Reading a nanobody interface on the UPF0235 protein A2W00_00375, one mutation at a time

The target is the UPF0235 protein A2W00_00375, from an unclassified Candidatus Eisenbacteria bacterium.

Target sequence: MSARIAVRVHPGARRAGLQGWRDDGALRIAVAAPPEGGRANRALLELLSDVLGVRRSALTLVRGASARDKVVDVRGLEAAELRRRIAVALREQEGGASD

Starting nanobody: QVQLQESGGGLVQAGGSLRLSCAASGNIVSIIFMGWYRQAPGKEREFVASIFRDGYIDYADSVKGRFTISRDNAKNTVYLQMNSLKPEDTAVYYCAVNVRLPGRPYEYELYWGQGTQVTVSS

Here is the predicted structure of the unmutated complex.
């Protein structure tokens, strides 16, 4: 079983993190990878691995390798659980600043 | 806040070797990426080598076979072994580290070292 998530990537950020949902349902993500090659894609998948609590090997970039609009396949999660975990991560990010 | 301590630069004759190191310190939860970049006078900063948390390693074509990146996870330290050095390798070498800090889940910051000069004379 697997689920897919559409993401909109903002590369070259000083600080990586989740930036919330777009109106079209894509998840906005800032990536703080050094420039060039597939390093931004790899940094994206590492961040999603942490957000979703899955192994890196469960994640596959299935569309948009060279585009800001991407689709990632997540093995071992159903769509509802995937969205639930993202909602938790967004709340944790929002509440993570102690000030 | 993360501090990066780079060392190992210097002056060496062509064909020689140098080993750079970069130790990350501070309150770090995890390190996603460690890598080396370099900048020669009048040129843009360019990628040299990187190692990701999962062990994936990448090199610039110009250094492949001559440079080796490695890390010591217990010390949060990345190394660059530079063999068969050429005058074209002369540059300031910068460590780059992508880390997650406590209290900010799912947020990663990119830190750069101050740079260490490598000069290769013929």
């Amino acid at each position: 079983m697997s689920a897919r998530i559409a993401v909109r990537v903002h590369p070259g950020a000083r600080r990586a993190g989740l930036q919330g949902w777009r109106d079209d349902g894509a998840l906005r993500i800032a990536v703080a990878a050094p420039p060039e090659g597939g390093r931004a894609n790899r940094a994206l998948l590492e961040l999603l691995s942490d957000v979703l609590g899955v192994r890196r090997s469960a994640l596959t970039l299935v569309r948009g390798a060279s585009a800001r609009d991407k689709v990632v396949d997540v093995r071992g999660l159903e769509a509802a659980e995937l969205r639930r975990r993202i909602a938790v991560a967004l709340r944790e990010q929002e509440g993570g600043a102690s000030d | 806040q993360v501090q990066l301590q780079e060392s190992g630069g210097g002056l060496v004759q062509a064909g020689g070797s140098l080993r750079l190191s970069c130790a990350a310190s501070g309150n770090i939860v995890s390190i996603i990426f460690m890598g080396w970049y370099r900048q020669a006078p009048g040129k843009e900063r360019e990628f040299v080598a990187s190692i990701f948390r999962d062990g994936y390693i990448d090199y610039a074509d110009s250094v492949k076979g001559r440079f080796t990146i490695s890390r010591d996870n217990a010390k949060n330290t990345v190394y660059l072994q530079m063999n068969s050095l050429k005058p074209e390798d002369t540059a300031v070498y910068y460590c780059a580290v992508n880390v997650r800090l406590p209290g900010r889940p799912y947020e990663y910051e990119l830190y750069w070292g101050q740079g260490t000069q490598v000069t290769v004379s013929s």

Residues are numbered sequentially along each chain. The structures and binding effects below are all computed, not measured: each effect is inferred from how a structure prediction model scored the interface.

1. What does D54G do to the starting design, which serves as the first baseline? D54 lies in CDR2, where it forms a salt bridge with the target's R42 while sitting close to the like-charged E46. Predicted binding is greatly reduced, so the baseline stays as it is. The model doesn't place G54 with confidence, so its contacts can't be read. Glycine has no side chain to pair with R42, which may be part of the cost.

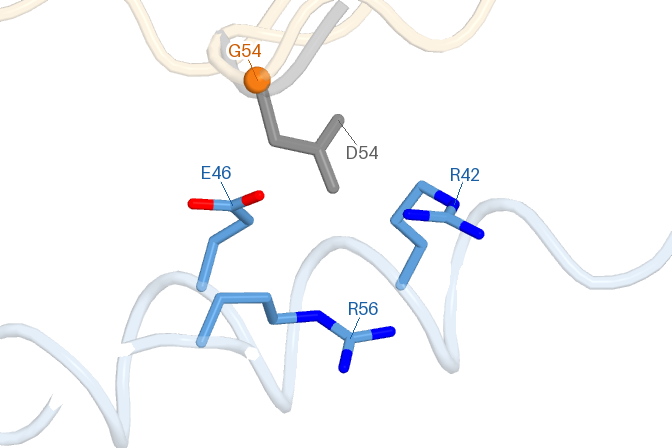
D54G laid onto the baseline's pose, with the old side chain gray, the new one orange and the target's R42, E46 and R56 blue. These views use one predicted model apiece and draw its polar contacts as dashes; the text counts only contacts that most of the models share.

2. Can a shorter acid serve at position 109? The mutation is E109D, in CDR3, where E109 touches the target's R15 and forms a salt bridge with it. Predicted binding is greatly improved, and D109 joins the baseline. It now forms salt bridges with both R14 and R15. Elsewhere, F52 reaches A43 and the side chain of R53 hydrogen-bonds to the backbone of E46, while F33 loses P34. Pairing one acid with two arginines is a plausible reason for the gain, though the shifts elsewhere may contribute.

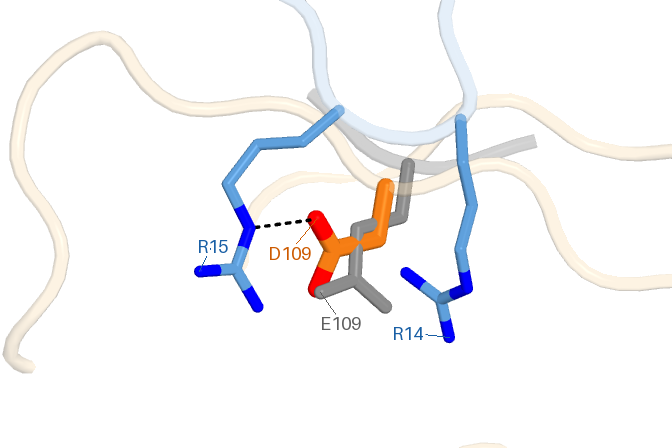
E109D beside the target's R14 and R15.

3. Would an aromatic ring work at position 54? In the new baseline, D54 forms salt bridges with the target's R42 and R56 and also touches E46. The mutation D54F leaves predicted binding greatly reduced, and the baseline keeps its aspartate. F54 has no reliable placement in the model. Phenylalanine carries no charge, so the likely loss is the pairing with the two arginines.

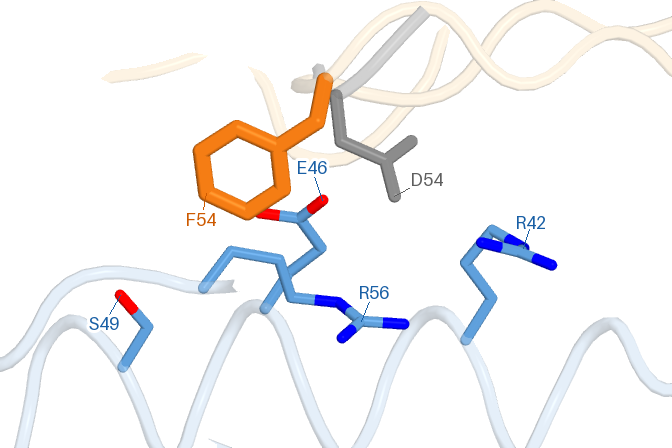
D54F laid onto the baseline's pose, near the target's R42, E46, S49 and R56.

4. What if the CDR1 isoleucine at position 32 becomes methionine? I32 rests against A43 and E46 on a target helix, and the mutation is I32M. Predicted binding is improved, so M32 is carried forward. It keeps E46 and exchanges A43 for L47, while L110 gains contact with R14. Methionine is long and nonpolar, which probably suits it to reaching the greasy side chain of L47.

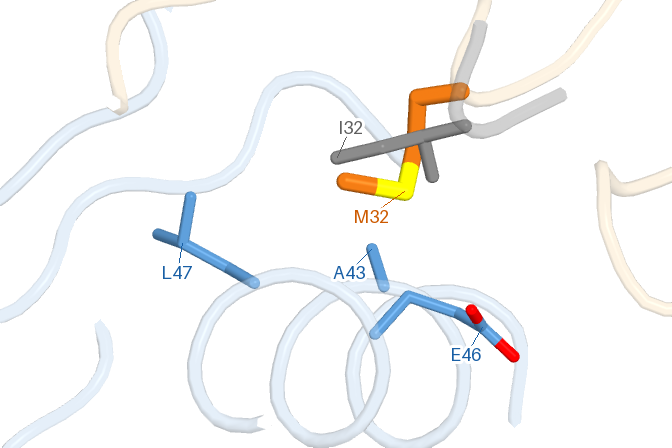
I32M beside the target's A43, E46 and L47.

5. Does position 110 tolerate a polar side chain? L110, in CDR3, pairs backbone to backbone with the target's R14 and lies against R14 and A32. With L110Q, predicted binding is greatly reduced, and the baseline is unchanged. Q110 keeps only marginal contact with R14 and A32, and the backbone pairing is gone. Glutamine's polar end is probably a poor replacement for leucine's nonpolar surface.

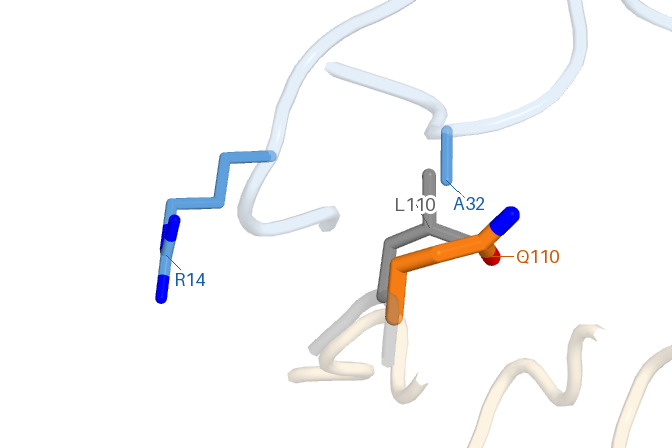
L110Q beside the target's R14 and A32.

6. If nonpolar character matters at 110, does a much larger side chain help? The mutation is L110W, replacing the same leucine with the same contacts to R14 and A32. Predicted binding is again greatly reduced, and leucine stays. The model gives no trustworthy position for W110. Tryptophan is far bulkier than leucine, so a lack of room is a reasonable guess, but the contacts can't confirm it.

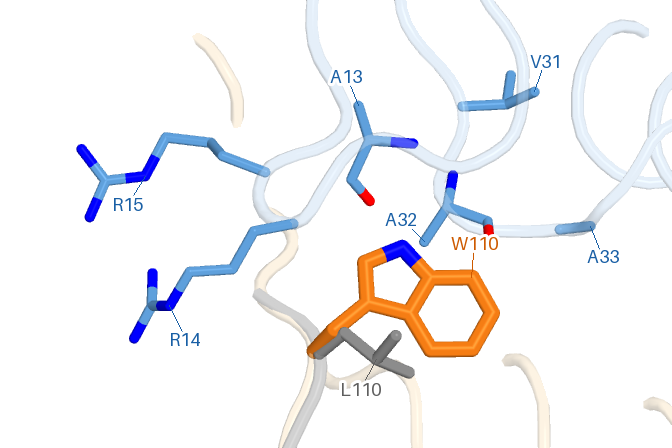
L110W laid onto the baseline's pose, near the target's A13, R14, R15, V31, A32 and A33.

7. And a long, positively charged side chain at the same place? L110K again replaces the leucine that pairs with R14 and touches A32. Predicted binding is reduced, though less severely than with glutamine or tryptophan, and the baseline holds. K110 keeps the backbone pairing with R14 and contact with A32, and its side chain hydrogen-bonds to the backbone of A32. A positive charge close to R14 is the likely drawback.

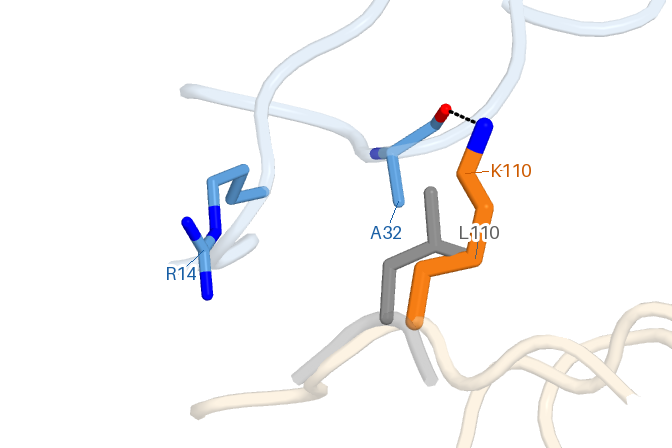
L110K beside the target's R14 and A32.

8. Can arginine replace the tyrosine at position 108? Y108, in CDR3, pairs backbone to backbone with the target's A16, lies against L47 and hydrogen-bonds to D50. The mutation Y108R leaves predicted binding greatly reduced, so Y108 remains. R108 can't be placed with confidence. Arginine could in principle pair with D50, but it lacks the aromatic ring that meets L47, which may matter more here.

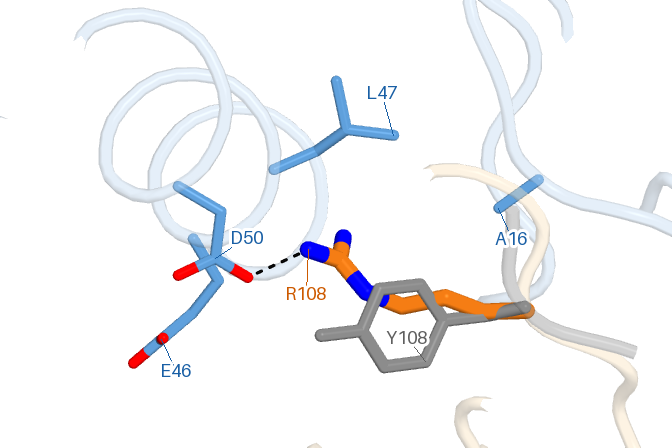
Y108R laid onto the baseline's pose, near the target's A16, E46, L47 and D50.

9. How much rests on the CDR2 arginine at position 53? R53 forms salt bridges with the target's E46 and D50, and its side chain also hydrogen-bonds to the backbone of E46. With R53N, predicted binding is greatly reduced, and the arginine is kept. N53 makes no lasting contact with the target, while M32 gains A43 and D58 gains R39. Asparagine is shorter and neutral, so it probably can't replace the pairing with two acids.

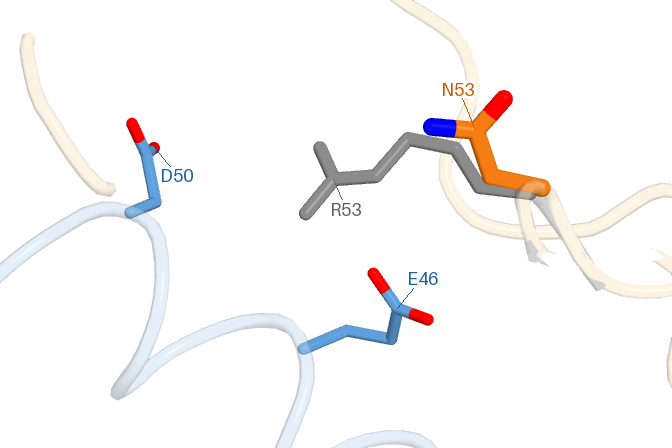
R53N beside the target's E46 and D50.

10. Does a smaller nonpolar side chain fare differently from phenylalanine at 54? D54 pairs with the target's R42 and touches E46, and the mutation is D54L. Predicted binding is greatly reduced, so D54 stays. L54 does make contact, with E46 and R56, but the salt bridge to R42 is gone and F52 loses R39. Leucine offers nonpolar surface to charged neighbors, a likely mismatch.

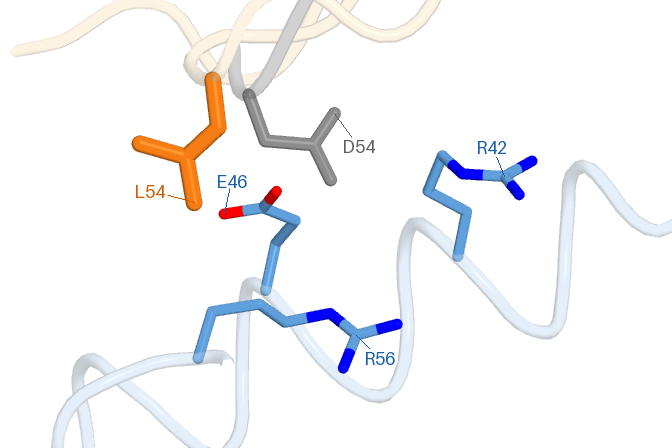
D54L beside the target's R42, E46 and R56.

11. What does an acid do at position 106? Y106, in CDR3, touches the target's D50, V51 and A89 and hydrogen-bonds to E92. With Y106E, predicted binding is greatly reduced, and the baseline doesn't change. The model is unsure where E106 goes. A negative charge near D50 and E92 would probably be repelled.

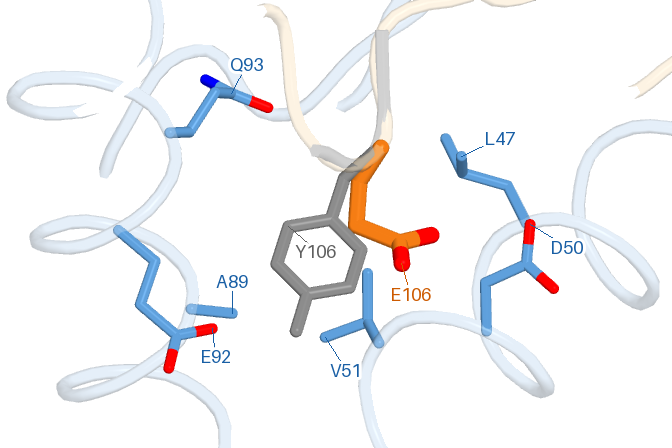
Y106E laid onto the baseline's pose, near the target's L47, D50, V51, A89, E92 and Q93.

12. What is lost if the ring at position 52 disappears? F52, in CDR2, lies against R39, R42 and A43 on the target, and the mutation is F52G. Predicted binding is greatly reduced, so F52 is retained. G52 has no stable contact with the target, and D54 also loses its contacts with R42 and E46. New polar contacts from Y56 and D58 to R42 don't make up for this. The missing aromatic surface is the simplest explanation.

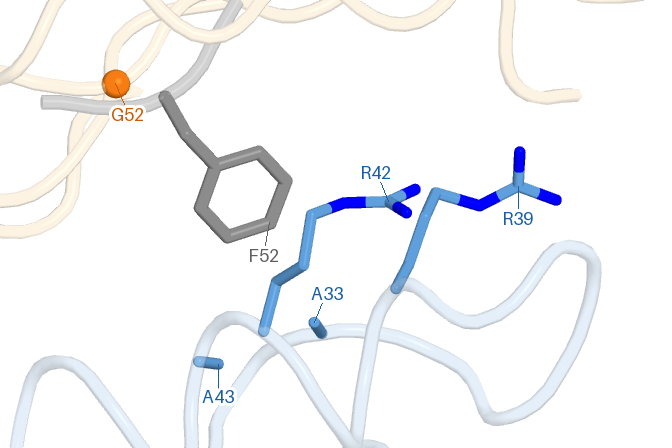
F52G beside the target's A33, R39, R42 and A43.

13. Can a nonpolar residue replace the CDR3 glutamate at position 107? In the baseline, E107 touches only the target's Q93, and the mutation is E107I. Predicted binding is improved, and I107 enters the baseline. It touches both R15 and Q93. Since E107 formed no salt bridge, little charge pairing is given up, and the nonpolar side chain may simply make better use of the surface.

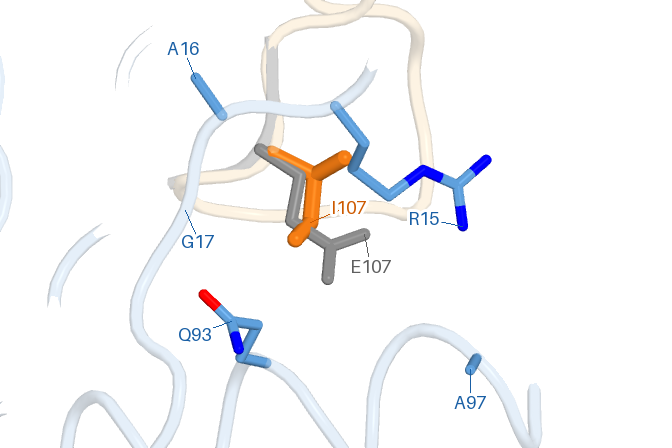
E107I beside the target's R15, A16, G17, Q93 and A97.

14. Back at position 108, what about an acid? Y108 still pairs with the backbone of A16, touches L47 and hydrogen-bonds to D50. The mutation Y108D leaves predicted binding greatly reduced, and tyrosine stays. D108 has no dependable position in the model. Aspartate would bring a negative charge toward D50 and lose the ring, both likely costs.

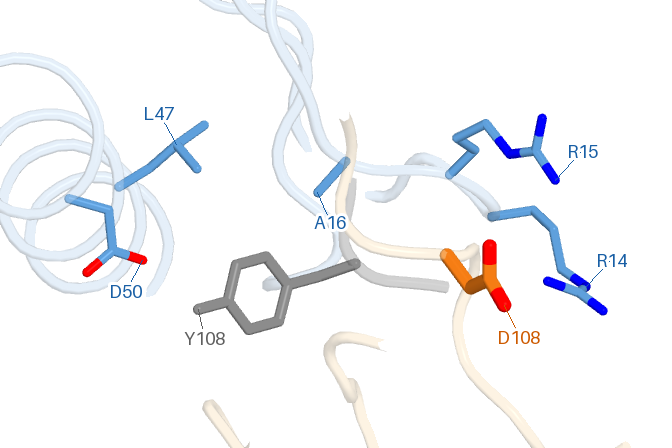
Y108D laid onto the baseline's pose, near the target's R14, R15, A16, L47 and D50.

15. Is another ring enough at 108? Y108H replaces the tyrosine that meets A16, L47 and D50 with a smaller, more polar aromatic residue. Predicted binding is greatly reduced, so the baseline is untouched. H108 keeps the backbone pairing with A16 but loses L47 and D50, and Y56 loses its hydrogen bond to the backbone of G37. Backbone pairing alone therefore seems insufficient, and histidine is probably too small to make tyrosine's side-chain contacts.

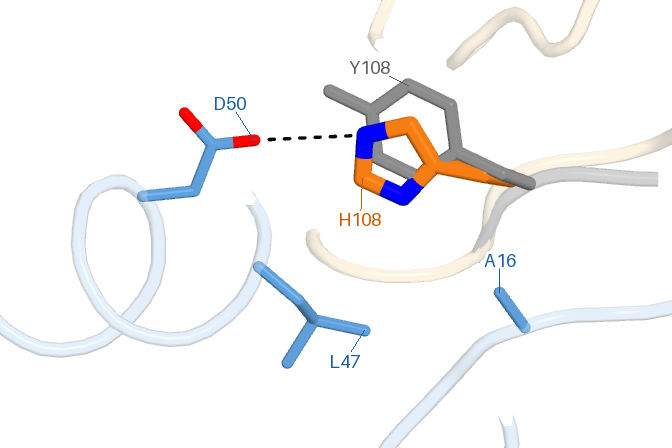
Y108H beside the target's A16, L47 and D50.

16. Does D54G behave the same way in the current baseline? D54 still pairs with the target's R42 and touches E46, despite the like charge. This time predicted binding is essentially unchanged, and the baseline keeps D54. G54 has no steady contact; F52 loses R39 and Y56 loses G37, while R53 touches E46 and R100 forms a salt bridge with D99. Losing the pairing with R42 may be offset by these gains and by relief from E46. The contrast with the first trial suggests that the effect depends on the rest of the sequence, or that the prediction is uncertain here.

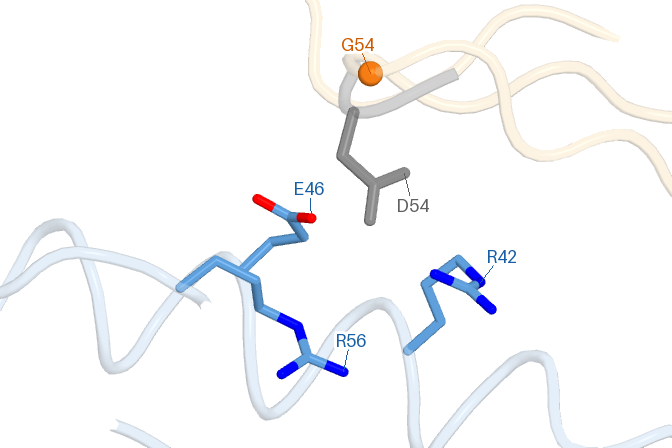
D54G beside the target's R42, E46 and R56.

17. What does one added hydroxyl do in CDR1? F33 lies against A32 and A33 in a target loop, and the mutation is F33Y. Predicted binding is greatly reduced, so F33 stays. Y33 keeps A33 and its side chain hydrogen-bonds to that residue's backbone, but it loses A32, and Y56 loses G37. These modest changes don't clearly explain so large a drop.

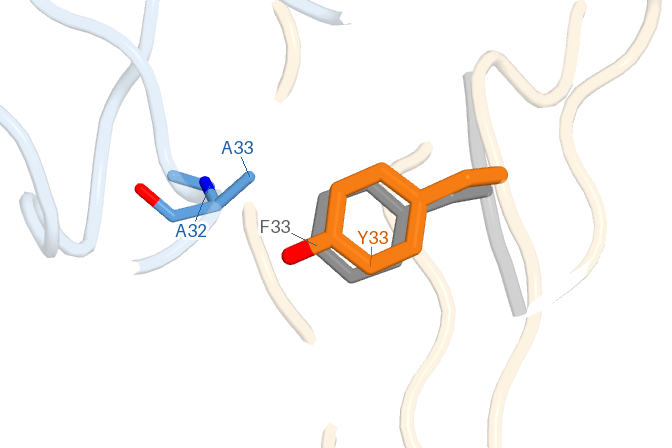
F33Y beside the target's A32 and A33.

18. What if the side chain at 106 is removed rather than charged? Y106 touches D50, V51 and A89 and hydrogen-bonds to E92, and the mutation is Y106G. Predicted binding is reduced, though less than with glutamate, and the baseline stands. G106 keeps only a hydrogen bond from its backbone to Q93. Losing the aromatic contacts is the probable cost, one that avoids placing an acid beside acids.

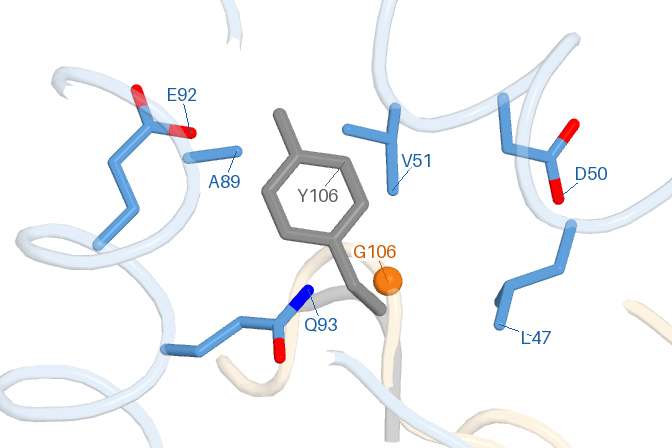
Y106G beside the target's L47, D50, V51, A89, E92 and Q93.

19. Does a larger ring suit position 33? The mutation F33W replaces the phenylalanine that touches A32 and A33. Predicted binding is about the same, so the baseline is kept. W33 holds A32 but gives up A33, while M32 gains A43 and R53 gains contact with E46. Small losses and gains may balance.

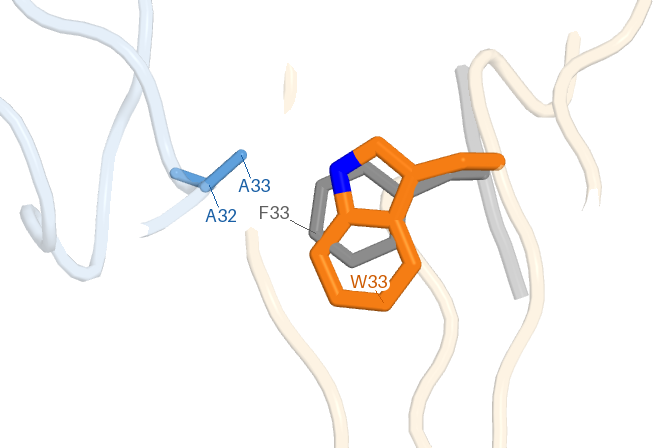
F33W beside the target's A32 and A33.

The best design overall is therefore the baseline carrying E109D, I32M and E107I, with predicted binding greatly improved over the start.

Final nanobody: QVQLQESGGGLVQAGGSLRLSCAASGNIVSIMFMGWYRQAPGKEREFVASIFRDGYIDYADSVKGRFTISRDNAKNTVYLQMNSLKPEDTAVYYCAVNVRLPGRPYIYDLYWGQGTQVTVSS

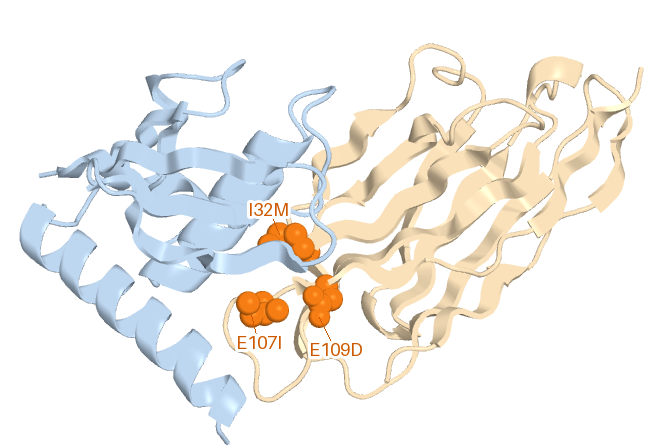
The whole final complex, with the target pale blue, the binder pale orange and the side chains that differ from the start shown as orange spheres.

What does this target want from a binder? The predictions favor matching its charges while covering the nonpolar patches between them. At 53, arginine suits the acids E46 and D50, and neutral asparagine does not. At 109, an acid faces the arginines R14 and R15, with aspartate favored over glutamate.

Aromatic residues carry much of the rest. Position 108 favors tyrosine over arginine, aspartate and histidine, so the whole side chain seems to matter, not just its backbone pairing. Position 106 also favors tyrosine, and an acid there looks worse than no side chain at all. Position 52 needs more than glycine, and phenylalanine fits well. At 33, phenylalanine and tryptophan look equivalent, while tyrosine is disfavored for reasons the contacts leave open.

Leucine is the best of the four residues tried at 110, where polar, bulky and positively charged replacements all lose out. Methionine at 32 and isoleucine at 107 are favored over the residues they replaced, but each rests on a single comparison.

Position 54 calls for the most caution. Phenylalanine and leucine are both disfavored, but glycine is costly in one background and neutral in another, so aspartate is a sensible choice rather than a proven need. Above all, the predictions advise against placing acids near D50 and E92, or giving up the salt bridges to E46 and D50.